Interviewer: What surface does this nanobody cover on its target, the ATP-dependent RNA helicase DbpA from Pseudomonadota?

The target sequence: MGSEPEWHTLGSLQSGNEAPLVPPMVTLQILGGRKEKIRPGDVLGALTGEAGFTREQVGKITVTDQSTYVAVARDIAADAVRKLSAGKVKGKVVKVRALRD

The starting binder: DVQLVESGGGLVQPGGSLRLSCAASGFSISDYVMSWFRQAPGKEREFIGAIDLRLDSYYYADSEKGRFTISRDNSKNTLYLQMNSLRPEDTAVYYCAASKEEIEEDDKGMDYWGQGTLVTVSS

In silico complex, binder last:
Amino acid sequence: MGSEPEWHTLGSLQSGNEAPLVPPMVTLQILGGRKEKIRPGDVLGALTGEAGFTREQVGKITVTDQSTYVAVARDIAADAVRKLSAGKVKGKVVKVRALRD
Amino acid sequence: DVQLVESGGGLVQPGGSLRLSCAASGFSISDYVMSWFRQAPGKEREFIGAIDLRLDSYYYADSEKGRFTISRDNSKNTLYLQMNSLRPEDTAVYYCAASKEEIEEDDKGMDYWGQGTLVTVSS
């Protein structure tokens, strides 16, 4: 099987008894994919170049026909949505949202 | 000696599932873009998707339908294609391929090809 993301979304106690249930990554959905000629390298370049995030803050990238999904560190997710929405991916303005996990 | 060997093809009923394997020898799959293609009777060869482990990235021509998933096991140097909810239109010879370049849908950019494995979806 491919790498499955680690656990998320079980709200519970957080005070050291058990591992936090909040996932370290958030998936962003970019409205645009293969049909817009978006490649994984375009997404990575937008995040680590124009937006200024580090490679370690960017995880798995999945491009589909109409959407592109990119994992980013939770602490940058809101900023990444803002910067990607304000900038360009593959030279095109795209709509971006964070997916609830 | 470079070789790609697909396996796991066969006859399956509509709605069924099948997992194809592509065992690589002579190179490490983690150094290449690994891709799946298929060719249905009378059709041109069609890109399904690819994986590039250096970018931790996946690229699907039809992934919005959620039926096909690419994965790998680096310790076995093997690429997989999990196919679910199969339909008669998925009948084809399935090929794995490798390229050193970035993800590419054009089959002319591949460095290596497997011989293919036949998948038949029929009731």

Designer: It covers a strand edge, target K60 to V63, and a neighbouring patch formed by target R34, R39 and P40. The binder's CDR2 region pairs with that strand, backbone to backbone, while CDR3 reaches the arginines. Numbering is sequential along each chain, not by antibody convention. All structures and binding effects here are computed, not measured.

Interviewer: Binder D56 lies against target K60 and hydrogen-bonds to the backbones of K60 and I61. Is binding lower or higher after D56->N?

Designer: Much lower, as predicted, with no reliable placement on the target. Losing the negative charge beside target K60 may hurt in this setting. The starting design remains the template, the best so far.

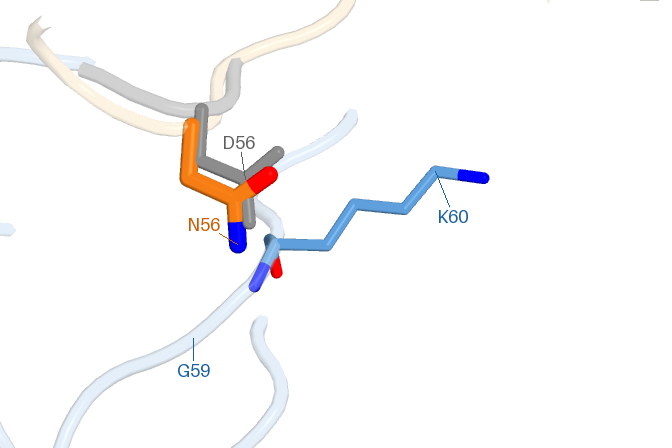
Binder D56->N, with the old side chain gray, the new one orange, and target G59 and K60 blue. In every panel, a dashed line is a polar contact in that particular model; some don't hold up in repeat predictions, and the text doesn't count them.

Interviewer: Binder Y58 rests on target K60 and T62, and binder Y59 on target R34, R39, P40 and V63. Does a variant with D56->S, Y58->F and Y59->D bind more tightly than the template?

Designer: No, far less tightly in the prediction, and its position is uncertain. Losing the ring at binder 59 could matter, but the effects are mixed together.

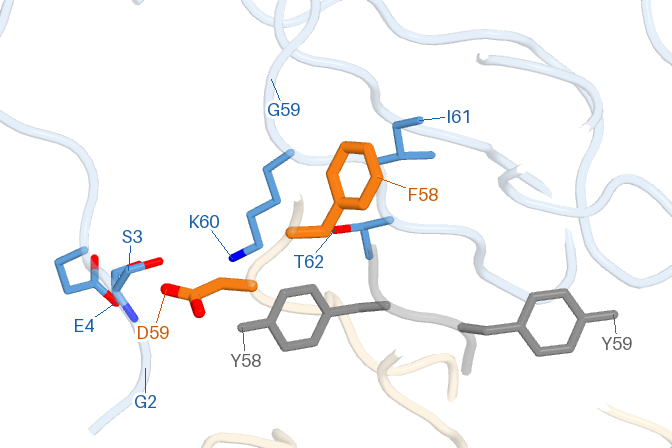
Binder Y58->F and Y59->D, overlaid on the template's pose near target K60, I61 and T62.

Interviewer: Binder M110, in CDR3, has no lasting target contact. What happens to binding with M110->Y?

Designer: It is predicted to improve, so Y110 enters the template. The tyrosine makes no lasting contact either, and binder S57 loses touch with target I61. The contacts don't explain the gain.

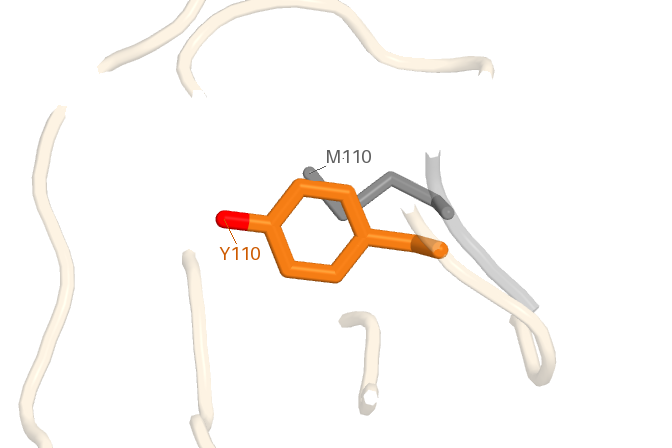
Binder M110->Y, with no target residue near enough to draw.

Interviewer: Binder L55's backbone hydrogen-bonds to target R55, and binder E105 forms a salt bridge with target R34. What's the outcome of L55->F, E105->D and Y110->F?

Designer: A large predicted reduction. No dependable complex emerges, and this step alone cannot assign blame.

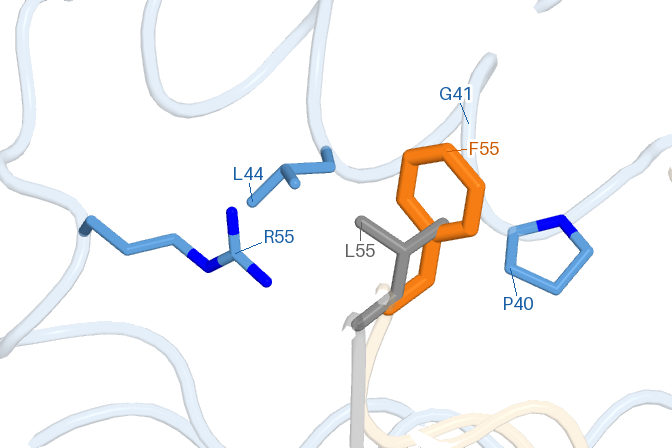
Binder L55->F beside target P40, G41, L44 and R55.

Interviewer: Binder L55, D56 and E105 meet target R55, K60 and R34, respectively. Do L55->Q, D56->V and E105->Q together weaken or strengthen the grip?

Designer: They greatly weaken the modelled grip, leaving the docking unresolved. Removing two acids that face a basic surface may contribute.

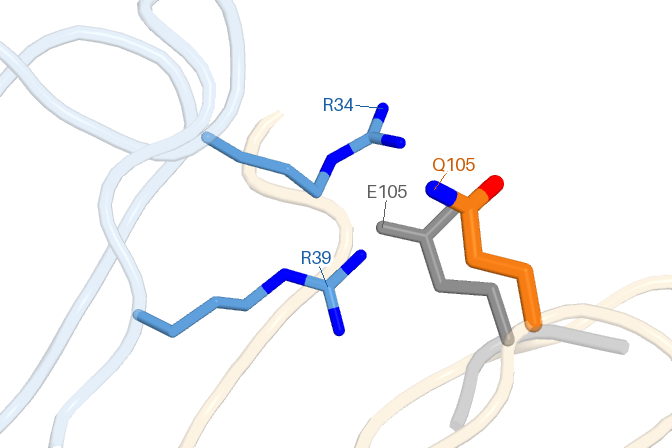
Binder E105->Q, overlaid on the template's pose near target R34 and R39.

Interviewer: E105->D alone shortens the binder acid lying against target R34. Would that variant be preferred over the template?

Designer: No, neither is predicted to bind better, so the template stays. Binder D105 bridges to target R34 and R39 but no longer rests against R34. Binder E104 also pairs with target R39, and binder D62's backbone bonds to target D65. These gains may just offset the lost packing.

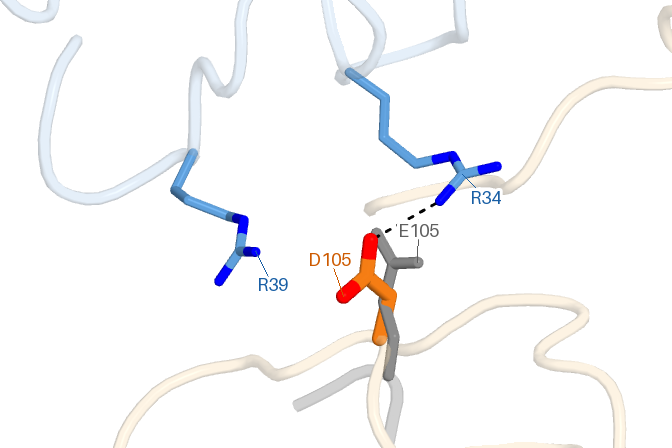
Binder E105->D with target R34 and R39.

Interviewer: Binder S57 touches target P40. Is binding lower or higher after S57->L?

Designer: Predicted binding is much lower. Leucine might seem a natural partner for proline's nonpolar ring, but without a trustworthy structure the loss is unexplained.

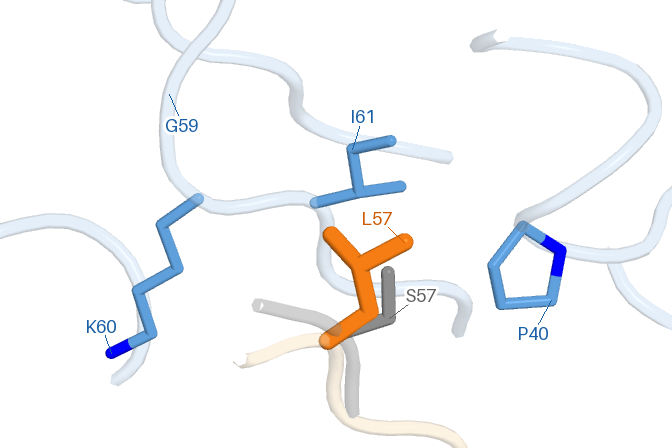
Binder S57->L, overlaid on the template's pose near target P40 and I61.

Interviewer: Binder L55 contacts target R55 through its own backbone. Does the variant with only L55->F bind more tightly than the template?

Designer: No, it is expected to bind far less tightly, with no clear placement. The rigid ring may fit poorly, which could also account for the earlier loss involving this edit.

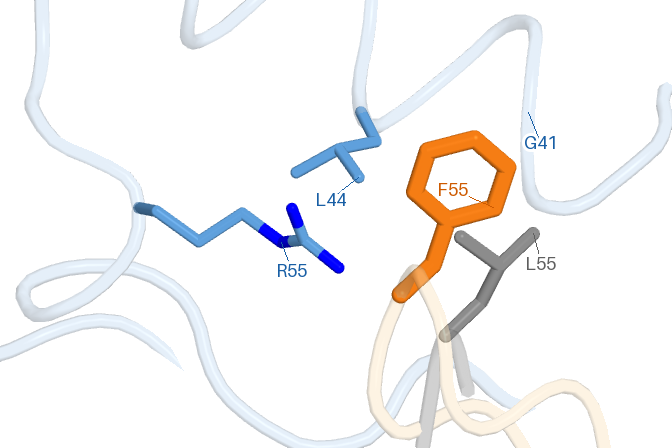
Binder L55->F near target G41, L44 and R55.

Interviewer: Binder S57, Y58 and Y59 cover target P40 and the strand, with Y59 also hydrogen-bonding to target R39. What happens with S57->G, Y58->G and Y59->M?

Designer: Computed binding deteriorates sharply, and no convincing arrangement appears. Both rings disappear, and adjacent glycines probably loosen a segment that needs to lie extended.

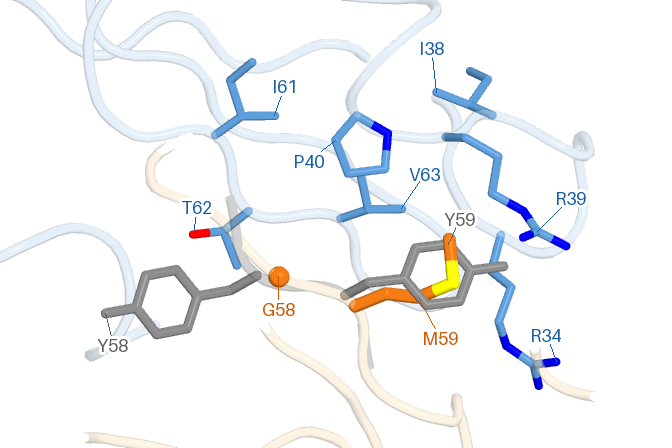
Binder Y59->M and Y58->G, overlaid on the template's pose near target R34, R39, P40 and T62.

Interviewer: Binder D31, in CDR1, and E104, in CDR3, lack persistent contacts, while E105 pairs with target R34. What's the outcome of D31->N, E104->D and E105->D?

Designer: A large predicted reduction. Yet binder D105 keeps the bridge, D104 gains one to target R39, and binder N31 still holds nothing. These contacts don't account for the drop.

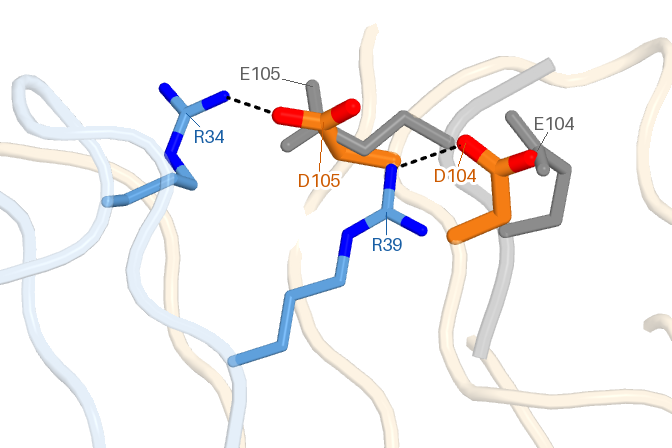
Binder E104->D and E105->D with target R34 and R39.

Interviewer: Binder Y58 lies over target K60 and T62, its backbone paired with target I61 and V63. Does Y58->V weaken or strengthen the grip?

Designer: It weakens the predicted grip severely, leaving the binder's position in doubt. Valine suits strands, but probably cannot replace the ring's broad contact.

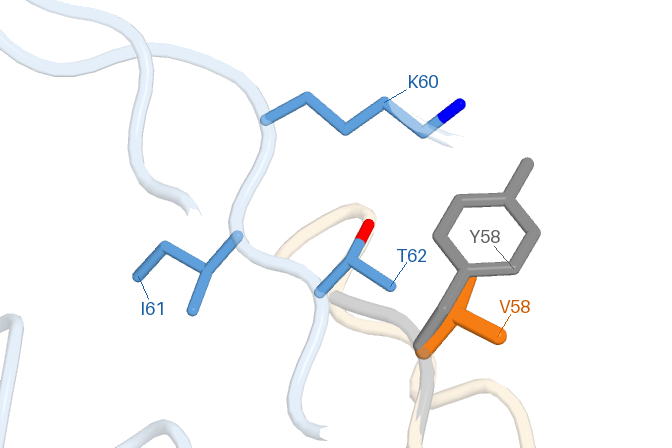
Binder Y58->V, overlaid on the template's pose near target K60, I61 and T62.

Interviewer: L55->F, D56->N and E105->D alter the binder's partners for target R55, K60 and R34. Would this variant be preferred?

Designer: No, the template is predicted to bind far better. The variant finds no credible fit, consistent with L55->F and D56->N each hurting alone.

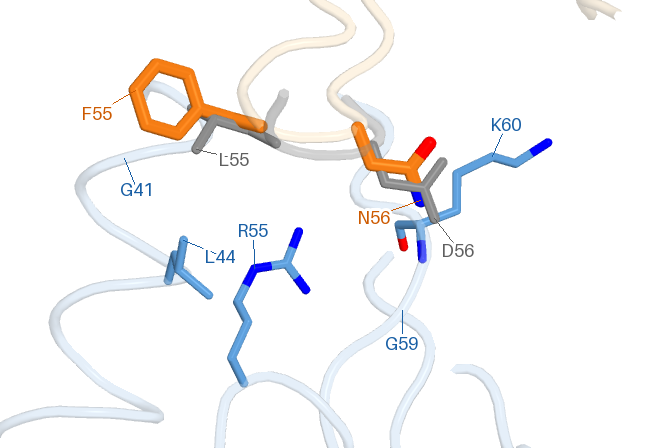
Binder L55->F and D56->N near target L44, R55 and K60.

Interviewer: Binder R54 grazes target R55, binder L55 bonds to it, and binder S57 touches target P40. Is binding lower or higher after R54->Q, L55->K and S57->F?

Designer: Much lower in the prediction, with the geometry unsettled. Lysine near target R55 could be repelled, though no edit is isolated.

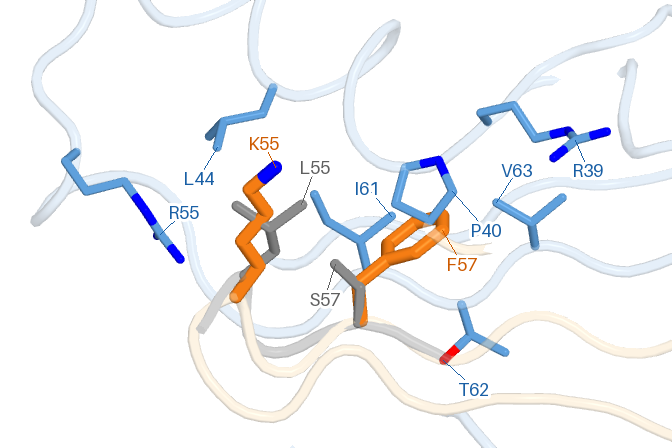
Binder S57->F and L55->K, overlaid on the template's pose near target P40, L44, R55 and I61.

Interviewer: Binder D56, S57 and E105 contact target K60, P40 and R34. Does a variant with D56->N, S57->L and E105->D bind more tightly than the template?

Designer: Yes, more tightly as modelled, and all three edits join the template. Binder N56 loses the bond to target K60's backbone but keeps its other contacts. Binder L57 spans target P40 and I61, and binder D105 holds target R34.

Elsewhere, binder F47 meets target R34, and binder L55 meets target L44. Binder Y59 shifts its hydrogen bond from target R39 to the backbone of target I38. Binder I103 loses its bond to target R39, and binder D62 no longer crowds the like-charged target D65.

Separately, two of these edits hurt badly and the third is neutral. Together they may permit a different seating with better nonpolar contact.

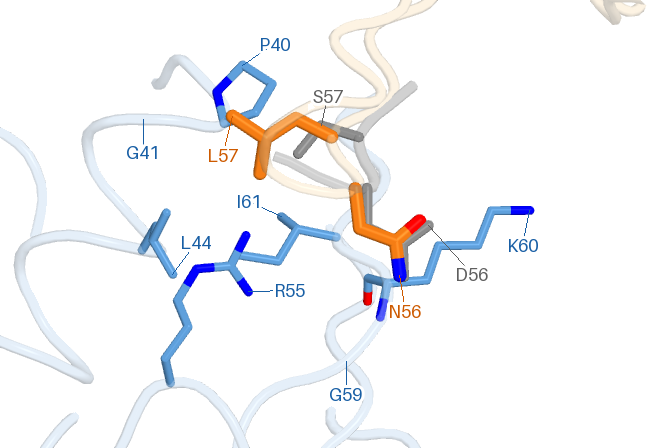
Binder D56->N and S57->L near target P40, L44, K60 and I61.

Interviewer: Binder E104 now just brushes target R39. What happens to binding with E104->D?

Designer: It is predicted to deteriorate, so E104 stays. Binder D104 forms a salt bridge with target R39 and binder I103 regains its bond there, but binder Y59 loses its bond to target I38. Engaging that arginine may disturb the surrounding fit.

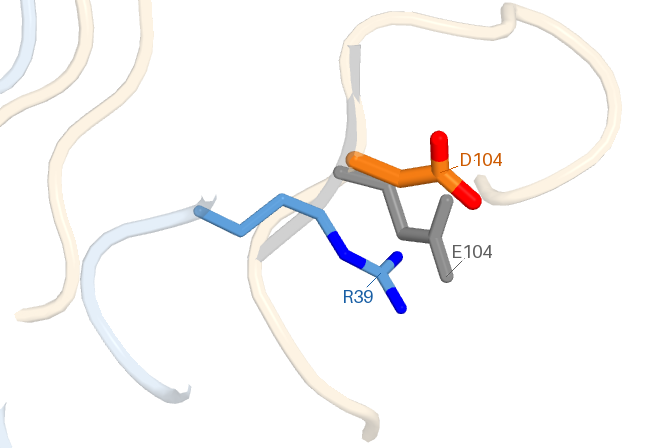
Binder E104->D with target R39.

Interviewer: Binder L57 sits against target P40 and I61. What's the outcome of L57->A?

Designer: No meaningful predicted shift, and the template keeps leucine. Alanine touches only target P40. The binder loses F47's contact with target R34, L55's with target L44 and Y59's bond to target I38, while binder I103 bonds to target R39 again. Those lost contacts therefore seem insufficient to explain the earlier gain.

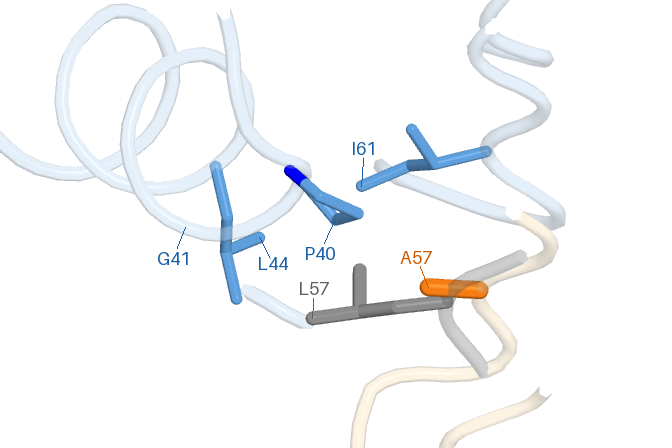
Binder L57->A near target P40, G41, L44 and I61.

Interviewer: Which design is best overall?

Designer: The one carrying D56->N, S57->L, E105->D and M110->Y. It is predicted to bind far better than the start, with a confidently modelled interface.

Its sequence: DVQLVESGGGLVQPGGSLRLSCAASGFSISDYVMSWFRQAPGKEREFIGAIDLRLNLYYYADSEKGRFTISRDNSKNTLYLQMNSLRPEDTAVYYCAASKEEIEDDDKGYDYWGQGTLVTVSS

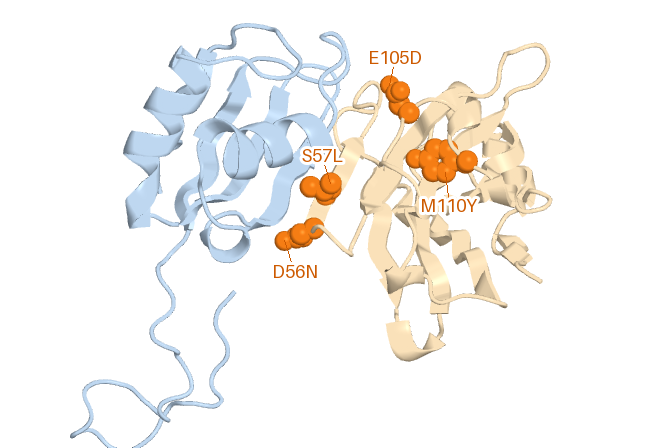
The final complex, target pale blue and binder pale orange, with side chains that differ from the start as orange spheres.

Interviewer: What does this target want from a binder?

Designer: The predictions favor a strand whose backbone at binder 56, 58 and 60 pairs with target I61 and V63. They favor tyrosine at binder 58, over target K60 and T62, and probably at 59, against the arginine and proline patch, although that position never changes alone. Binder 105 suits an acid facing target R34, and binder 55 suits leucine. Tyrosine at binder 110 helps without steady contact.

Binder N56 and L57 are favored together alongside D105, and in that setting alanine serves equally at 57. The predictions argue against making either D56->N or S57->L alone, putting phenylalanine at binder 55, stripping the central rings, or shortening binder E104, even though that adds a salt bridge.